# Fitting a helical minibinder to a ribonuclease P protein

A phenylalanine sits on a helix of this binding site, with leucine and isoleucine side chains nearby and lysines and arginines around them. It belongs to the target, the protein component of ribonuclease P from the Microgenomates group. The binder is a 64-residue miniprotein that meets it with two helices. Nothing here is measured: the structures and the effects on binding are all computational predictions.

Target sequence: MMLRKENRLTKRVDFQKVLKQGKMVQGRLFSLSFLKSPEDFQPKFGIIVSNKISKRAVARNRIRRLLREAIRKSLVRAPRGSIFVLLTKKSALEAKSNQVEDDLKYMFSKCGI

Starting binder: SNAERKARMGQLADRLADLQQLVGRSSSERDVSSYQDEAGRLGDEWLDLFHAVVAVDPSDANLQ

The predicted pose of the binder on its target:
């Protein structure tokens, strides 16, 4: 199931800002860049899946799906006005759903969430 | 140098933002797949540069 539109990071300017000015935290499977905007909106997420995970699009799309699922379960924790970009690492190839969820929770804690 | 690494990271962030917008606007599965492949390659380079920057100067871990 895809993320709701209000939770998708789609504006170019916001995507640029988070990669240029965001707080970077490292997980086991992903890196997370985080930025808090003073504007009031639902938390927004962008996902970049590493080519090092697999040359197969099916495998990369599976990881995108697992990340979206983990994000949905963690939305209650994400502050309003927050923007996130998740960059996967090579280690995400064989990740299970619970490992993705746990890594996201860890990274949120490192962001002070 | 870290100045050169940071400049390249900025260029990568600009292109990544363009690719993200292209993905969101495209109805072509082939085009989306192509943009996502490029984004994956640039994201890998961006992370490699980030880690190299921090290895030289750990105070750069926050991208302020």
């Amino acid at each position: 199931m895809m993320l709701r539109k209000e939770n998708r990071l789609t504006k170019r300017v916001d995507f640029q800002k988070v990669l240029k000015q965001g707080k970077m935290v490292q997980g086991r499977l992903f890196s997370l860049s985080f930025l808090k905007s003073p504007e009031d909106f639902q938390p927004k997420f962008g996902i970049i899946v590493s080519n090092k995970i697999s040359k197969r699009a099916v495998a990369r799309n599976r990881i995108r799906r697992l990340l979206r699922e983990a994000i949905r379960k963690s939305l209650v924790r994400a502050p309003r006005g927050s923007i996130f970009v998740l960059l996967t690492k090579k280690s995400a190839l064989e990740a299970k759903s619970n490992q993705v969820e746990d890594d996201l929770k860890y990274m949120f804690s490192k962001c002070g969430i | 140098s870290n100045a050169e690494r940071k400049a390249r990271m900025g260029q990568l962030a600009d292109r990544l933002a363009d690719l993200q917008q292209l993905v969101g606007r495209s109805s072509s599965e082939r085009d989306v797949s192509s943009y996502q492949d490029e984004a994956g390659r640039l994201g890998d380079e961006w992370l490699d540069l980030f880690h190299a920057v921090v290895a030289v100067d750990p105070s750069d871990a926050n991208l302020q």

In the starting model, binder helix 1 lies against the target's R12, F15, Q16, L19 and K20. Binder helix 2 reaches the target's strand residues M24, Q26 and L87, its polar stretch from S50 to K52, and its R60 and R64. Every substitution is in the binder, and each variant is built on and compared with the working design, meaning the best one so far.

## Around the target's F15 and L87

With A13F/L47I, predicted affinity for the target decreases sharply. Binder A13, on helix 1, originally rests against the target's L19 and K20, while binder L47, on helix 2, meets the target's L87. The variant cannot be placed reliably on the target. A phenyl ring may be too much for a space occupied by a methyl group, but the branched isoleucine could also contribute.

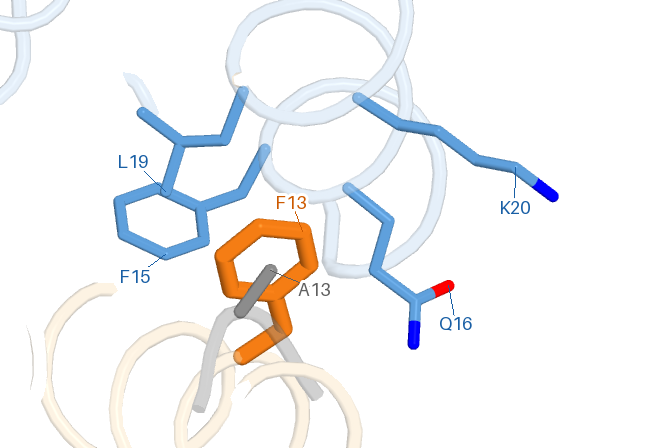
A13F beside target F15, Q16, L19 and K20, with the old side chain in gray, the new one in orange and target residues in blue. Here and below, any dashes link polar atoms that lie close in one sampled model; a bond that most other predictions lack is treated as absent in the text.

After A17G, the binder is predicted to hold the target about as tightly as the working design does. The alanine on helix 1 nestles among the target's R12, F15 and Q16, which glycine only grazes. Meanwhile, binder L16 picks up target F15, and binder D14 now uses its backbone to hydrogen-bond to target Q16. These adjustments may offset the missing methyl group. The alanine stays.

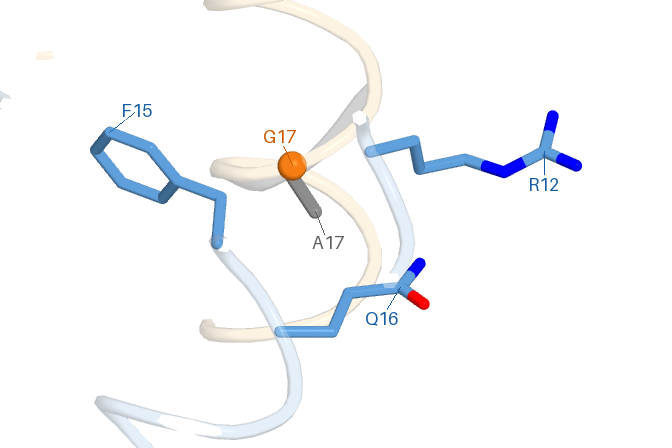
A17G with target R12, F15 and Q16.

If the binder takes on Q20H/Y35W, its engagement is expected to be severely impaired. Binder Q20, on helix 1, lies against target F15 and hydrogen-bonds to the backbone of target L9, whereas binder Y35, on helix 2, has no lasting contact. No dependable complex emerges for the pair. Histidine may fit poorly where the flexible glutamine sits, though an indirect effect of the tryptophan cannot be excluded.

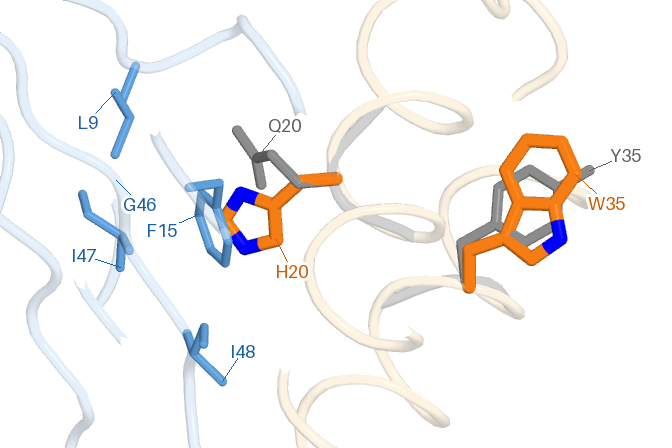
Q20H/Y35W laid onto the working design's pose, near target L9, F15, I47 and I48.

For L47M, the model expects binding to hold. Methionine keeps the leucine's contact with target L87 and extends to target M24 and S31. A flexible, nonpolar chain seems to suit this strand surface, but the wider reach brings no clear advantage, so the leucine remains.

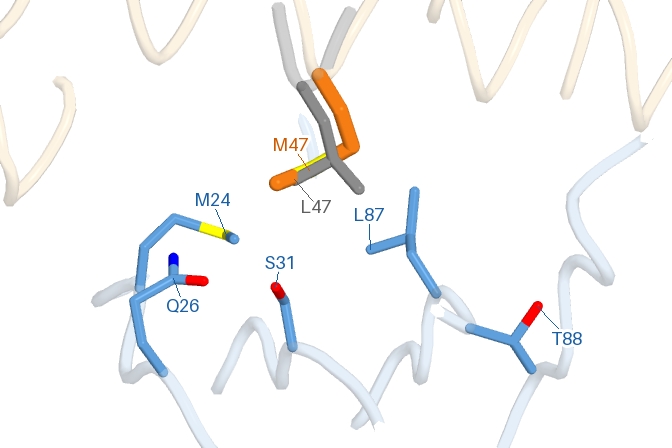
L47M with target M24, Q26, S31 and L87.

A17S loosens the binder's predicted grip drastically, leaving no trustworthy bound arrangement. Serine adds just a hydroxyl to the methyl group that sits among target R12, F15 and Q16. Since glycine is tolerated here, the likely trouble is crowding, or burial of a polar group without a hydrogen-bonding partner.

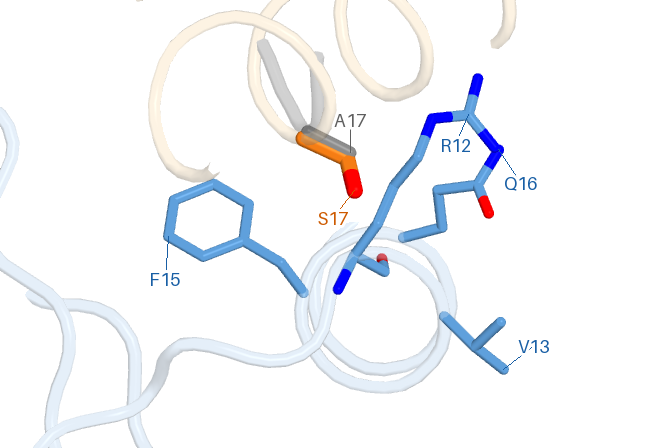
A17S laid onto the working design's pose, beside target R12, F15 and Q16.

## Helix 2 and the edges of the interface

Following G40A, computed affinity drops far below that of the working design. Binder G40, on helix 2, skims the target from I48 to N51. The variant docks differently, with the alanine against target K20. The glycine probably lets the helix pass so close to the target's loop that even a methyl group gets in the way.

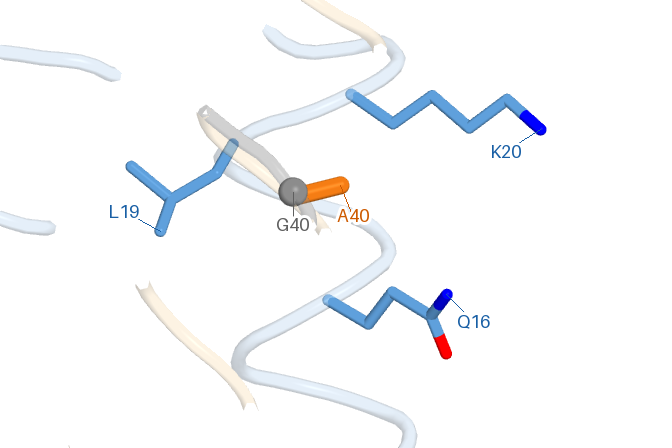
G40A with the two binders superposed, near target Q16, L19 and K20.

After Q64L, the modelled binder holds on much more loosely. Binder Q64 ends the C-terminal loop and only brushes target Q21, yet with leucine there the complex has no reliable geometry. So faint an original contact does not explain the result.

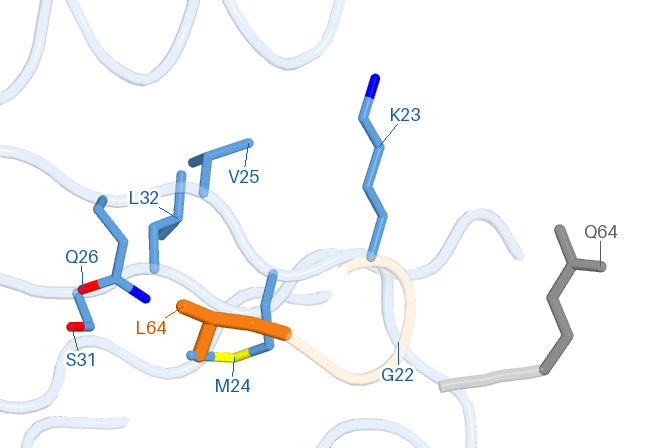
Q64L laid onto the working design's pose, with target G22, K23, M24 and Q26.

With G43V/A61E, engagement is predicted to be badly impaired. Binder G43, on helix 2, lightly touches target I48 and L87, and binder A61, in the terminal loop, does the same at target M24. The variant finds no convincing placement. Valine could wedge the helix away from the target, or glutamate could bring an unwelcome charge near the methionine, and the two effects cannot be separated.

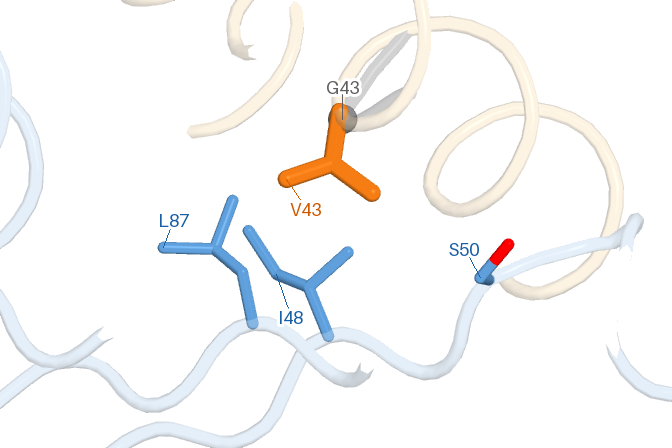
G43V laid onto the working design's pose, facing target I48, S50 and L87.

For G40K, the model expects binding to fall steeply. The binder again docks differently, and its residue 40 leaves the target's I48 to N51 stretch to lie against target Q16. A positive charge may be awkward on this basic surface, but neutral alanine also displaces the binder, so lack of room is the simpler inference.

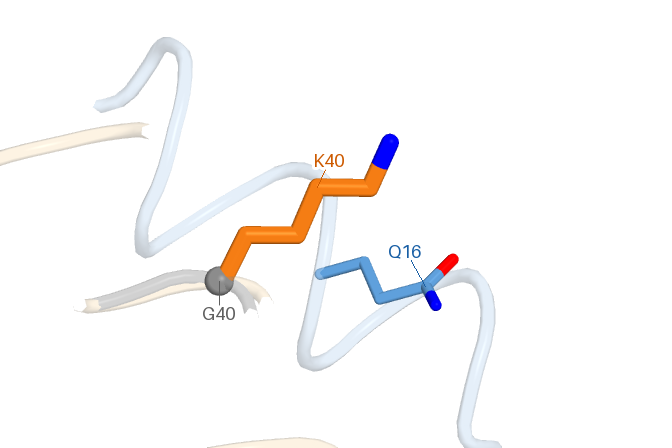
G40K with the two binders superposed, next to target Q16.

Altered by Q21M/Q36K, the binder has a far looser predicted grip. Originally, its Q21 on helix 1 grazes target R12, and its Q36 on helix 2 leans on target R64. In the rearranged complex, the methionine is just within reach of target Q26, while the lysine meets target K20 and M24 and hydrogen-bonds to the backbone of target G22. Repulsion between the lysine and target R64 could disfavor the original placement, although neither substitution is tested alone.

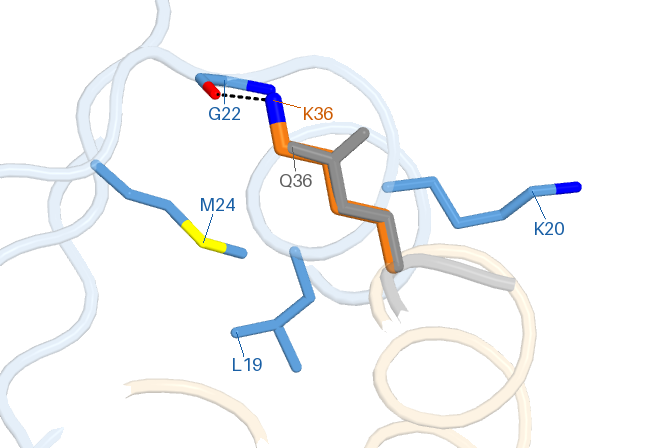
Q36K with the two binders superposed, among target L19, K20, G22 and M24.

Predicted affinity is maintained following D48W. The aspartate on helix 2 forms a salt bridge with target K52, and the tryptophan makes no persistent contact in its place. That bridge appears dispensable, perhaps because water competes well for both charges. The substitution is not carried forward.

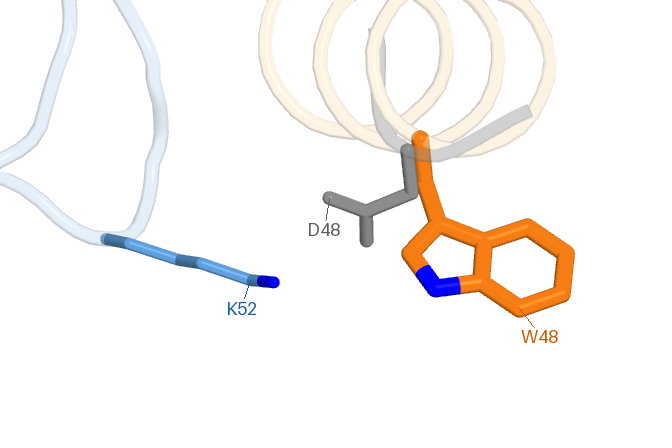
D48W and target K52.

After G10D, the binder is expected to hold the target far more loosely. Binder G10, on helix 1, just reaches target K20. An aspartate might seem a natural partner for that lysine, but no credible complex results. The contacts offer no clear cause, though there may be too little room for the side chain. The working design is still the starting sequence.

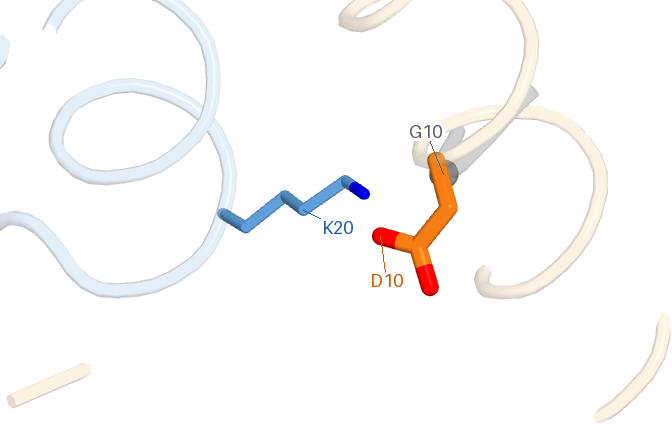
G10D and target K20.

## Along helix 1 and across the nonpolar patch

If the binder takes on G24A, its engagement is predicted to be enhanced. Neither glycine nor alanine at this helix 1 position touches the target consistently in this comparison, so direct contacts do not explain the gain. Alanine favors helical structure more than glycine does and may steady the helix. G24A joins the working design.

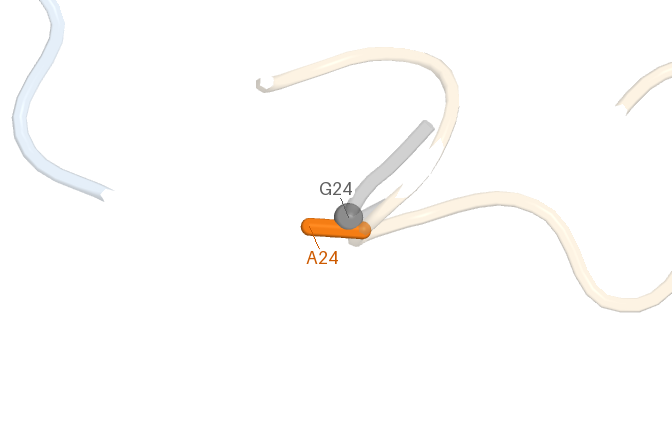
G24A, with no target residue near enough to be drawn.

For L16I/L47F, the model expects binding to fall a long way. On helix 1, binder L16 spans target L19 and I48, but isoleucine retains only L19. On helix 2, the phenylalanine meets target S31 instead of L87, and elsewhere binder A17 loses its packing against target Q16.

There are new contacts too: binder D18 settles against target R12, and binder Q20 and Q21 hydrogen-bond to the backbones of target I47 and R12, respectively. These apparently cannot make up for the lost nonpolar packing, though neither substitution can be blamed individually. Both are left behind.

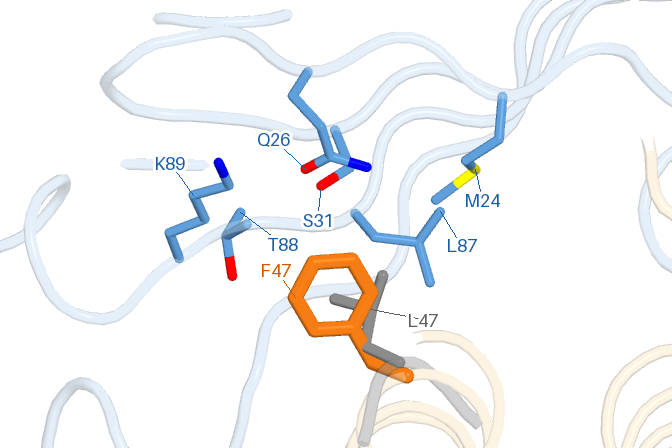
L47F with target M24, Q26, S31 and L87.

The binder is next altered by Q20L/W46F, and its predicted grip tightens. On helix 1, leucine gives up the glutamine's hydrogen bond to the backbone of target L9, keeps target F15 and adds target I48. On helix 2, phenylalanine covers target L19 and M24, as the tryptophan did. Binder L47 also gains target S31.

Binder D18 and Q21 acquire the same contacts with target R12 as in L16I/L47F, so those alone are unlikely to account for the improvement. A nonpolar leucine against target F15 and I48 is a plausible reason, but the credit belongs to the pair. Both substitutions join G24A in the working design.

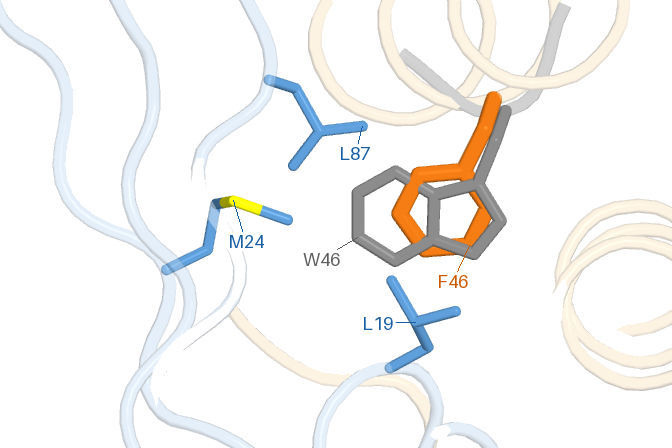
W46F with target L19, M24 and L87.

Following D31K, computed affinity stays level with the working design. This helix 2 position has no sustained contact with the target as either aspartate or lysine, which probably explains why a charge reversal is tolerated. The aspartate is retained.

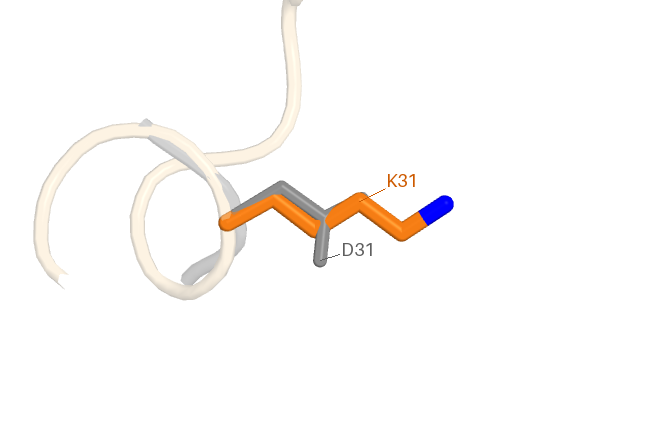
D31K, with no target residue close enough to appear.

After A17G, now made on the updated working design, the binder is again predicted to hold on about as tightly. Contact with target R12, F15 and Q16 becomes faint, and binder D14 once more switches to its backbone to hydrogen-bond to target Q16. The methyl group seems optional in both backgrounds, but removing it offers nothing, so the alanine stays.

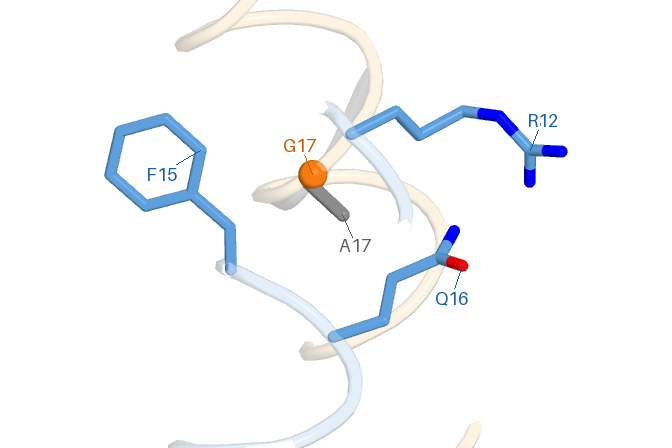
A17G beside target R12, F15 and Q16.

## The interface as a whole

The best design overall carries Q20L/G24A/W46F. It is predicted to bind better than the starting design, and its interface is modelled with confidence. In this complex, binder A24 does rest against target T10, and binder L63 lies against target K20 instead of Q21, G22 and M24.

Final binder: SNAERKARMGQLADRLADLLQLVARSSSERDVSSYQDEAGRLGDEFLDLFHAVVAVDPSDANLQ

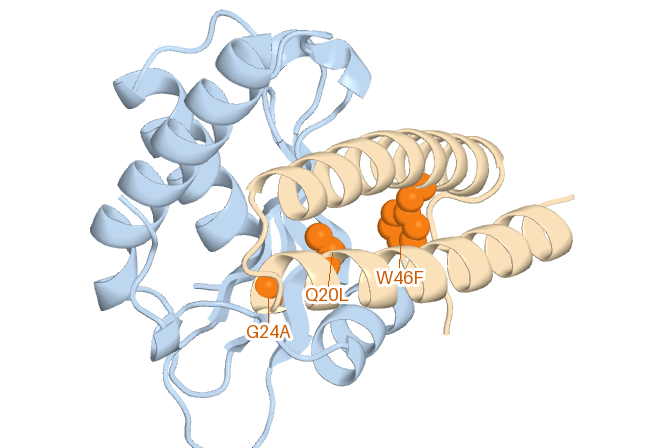
The final complex, with the target in pale blue, the binder in pale orange and the Q20L/G24A/W46F side chains as orange spheres.

The predictions favor a closely fitted nonpolar center. Binder L16 and L20 cover the target's F15, L19 and I48, the aromatic binder residues F46 and F50 meet target M24, and leucine or methionine at binder position 47 reaches target L87. Around them, binder D14, D18 and D37 pair with target K20, R12 and R60, and binder D44 hydrogen-bonds to target S50 and N51. Those aspartates are never varied, so their importance is inferred, and the salt bridge from binder D48 appears optional.

The predictions also favor small residues where the helices pass close to the target: glycine at binder position 40, and alanine or glycine at 17. Glycine is preferred to aspartate at 10, while 24 does better with alanine than with glycine. Keeping binder A13 and G43 small, and keeping lysine out of position 36, is prudent, although that evidence comes from paired substitutions. The changes to avoid are added bulk or polarity at the close approaches, leucine at the binder's C terminus, and combinations that give up packing against the target's I48 and L87.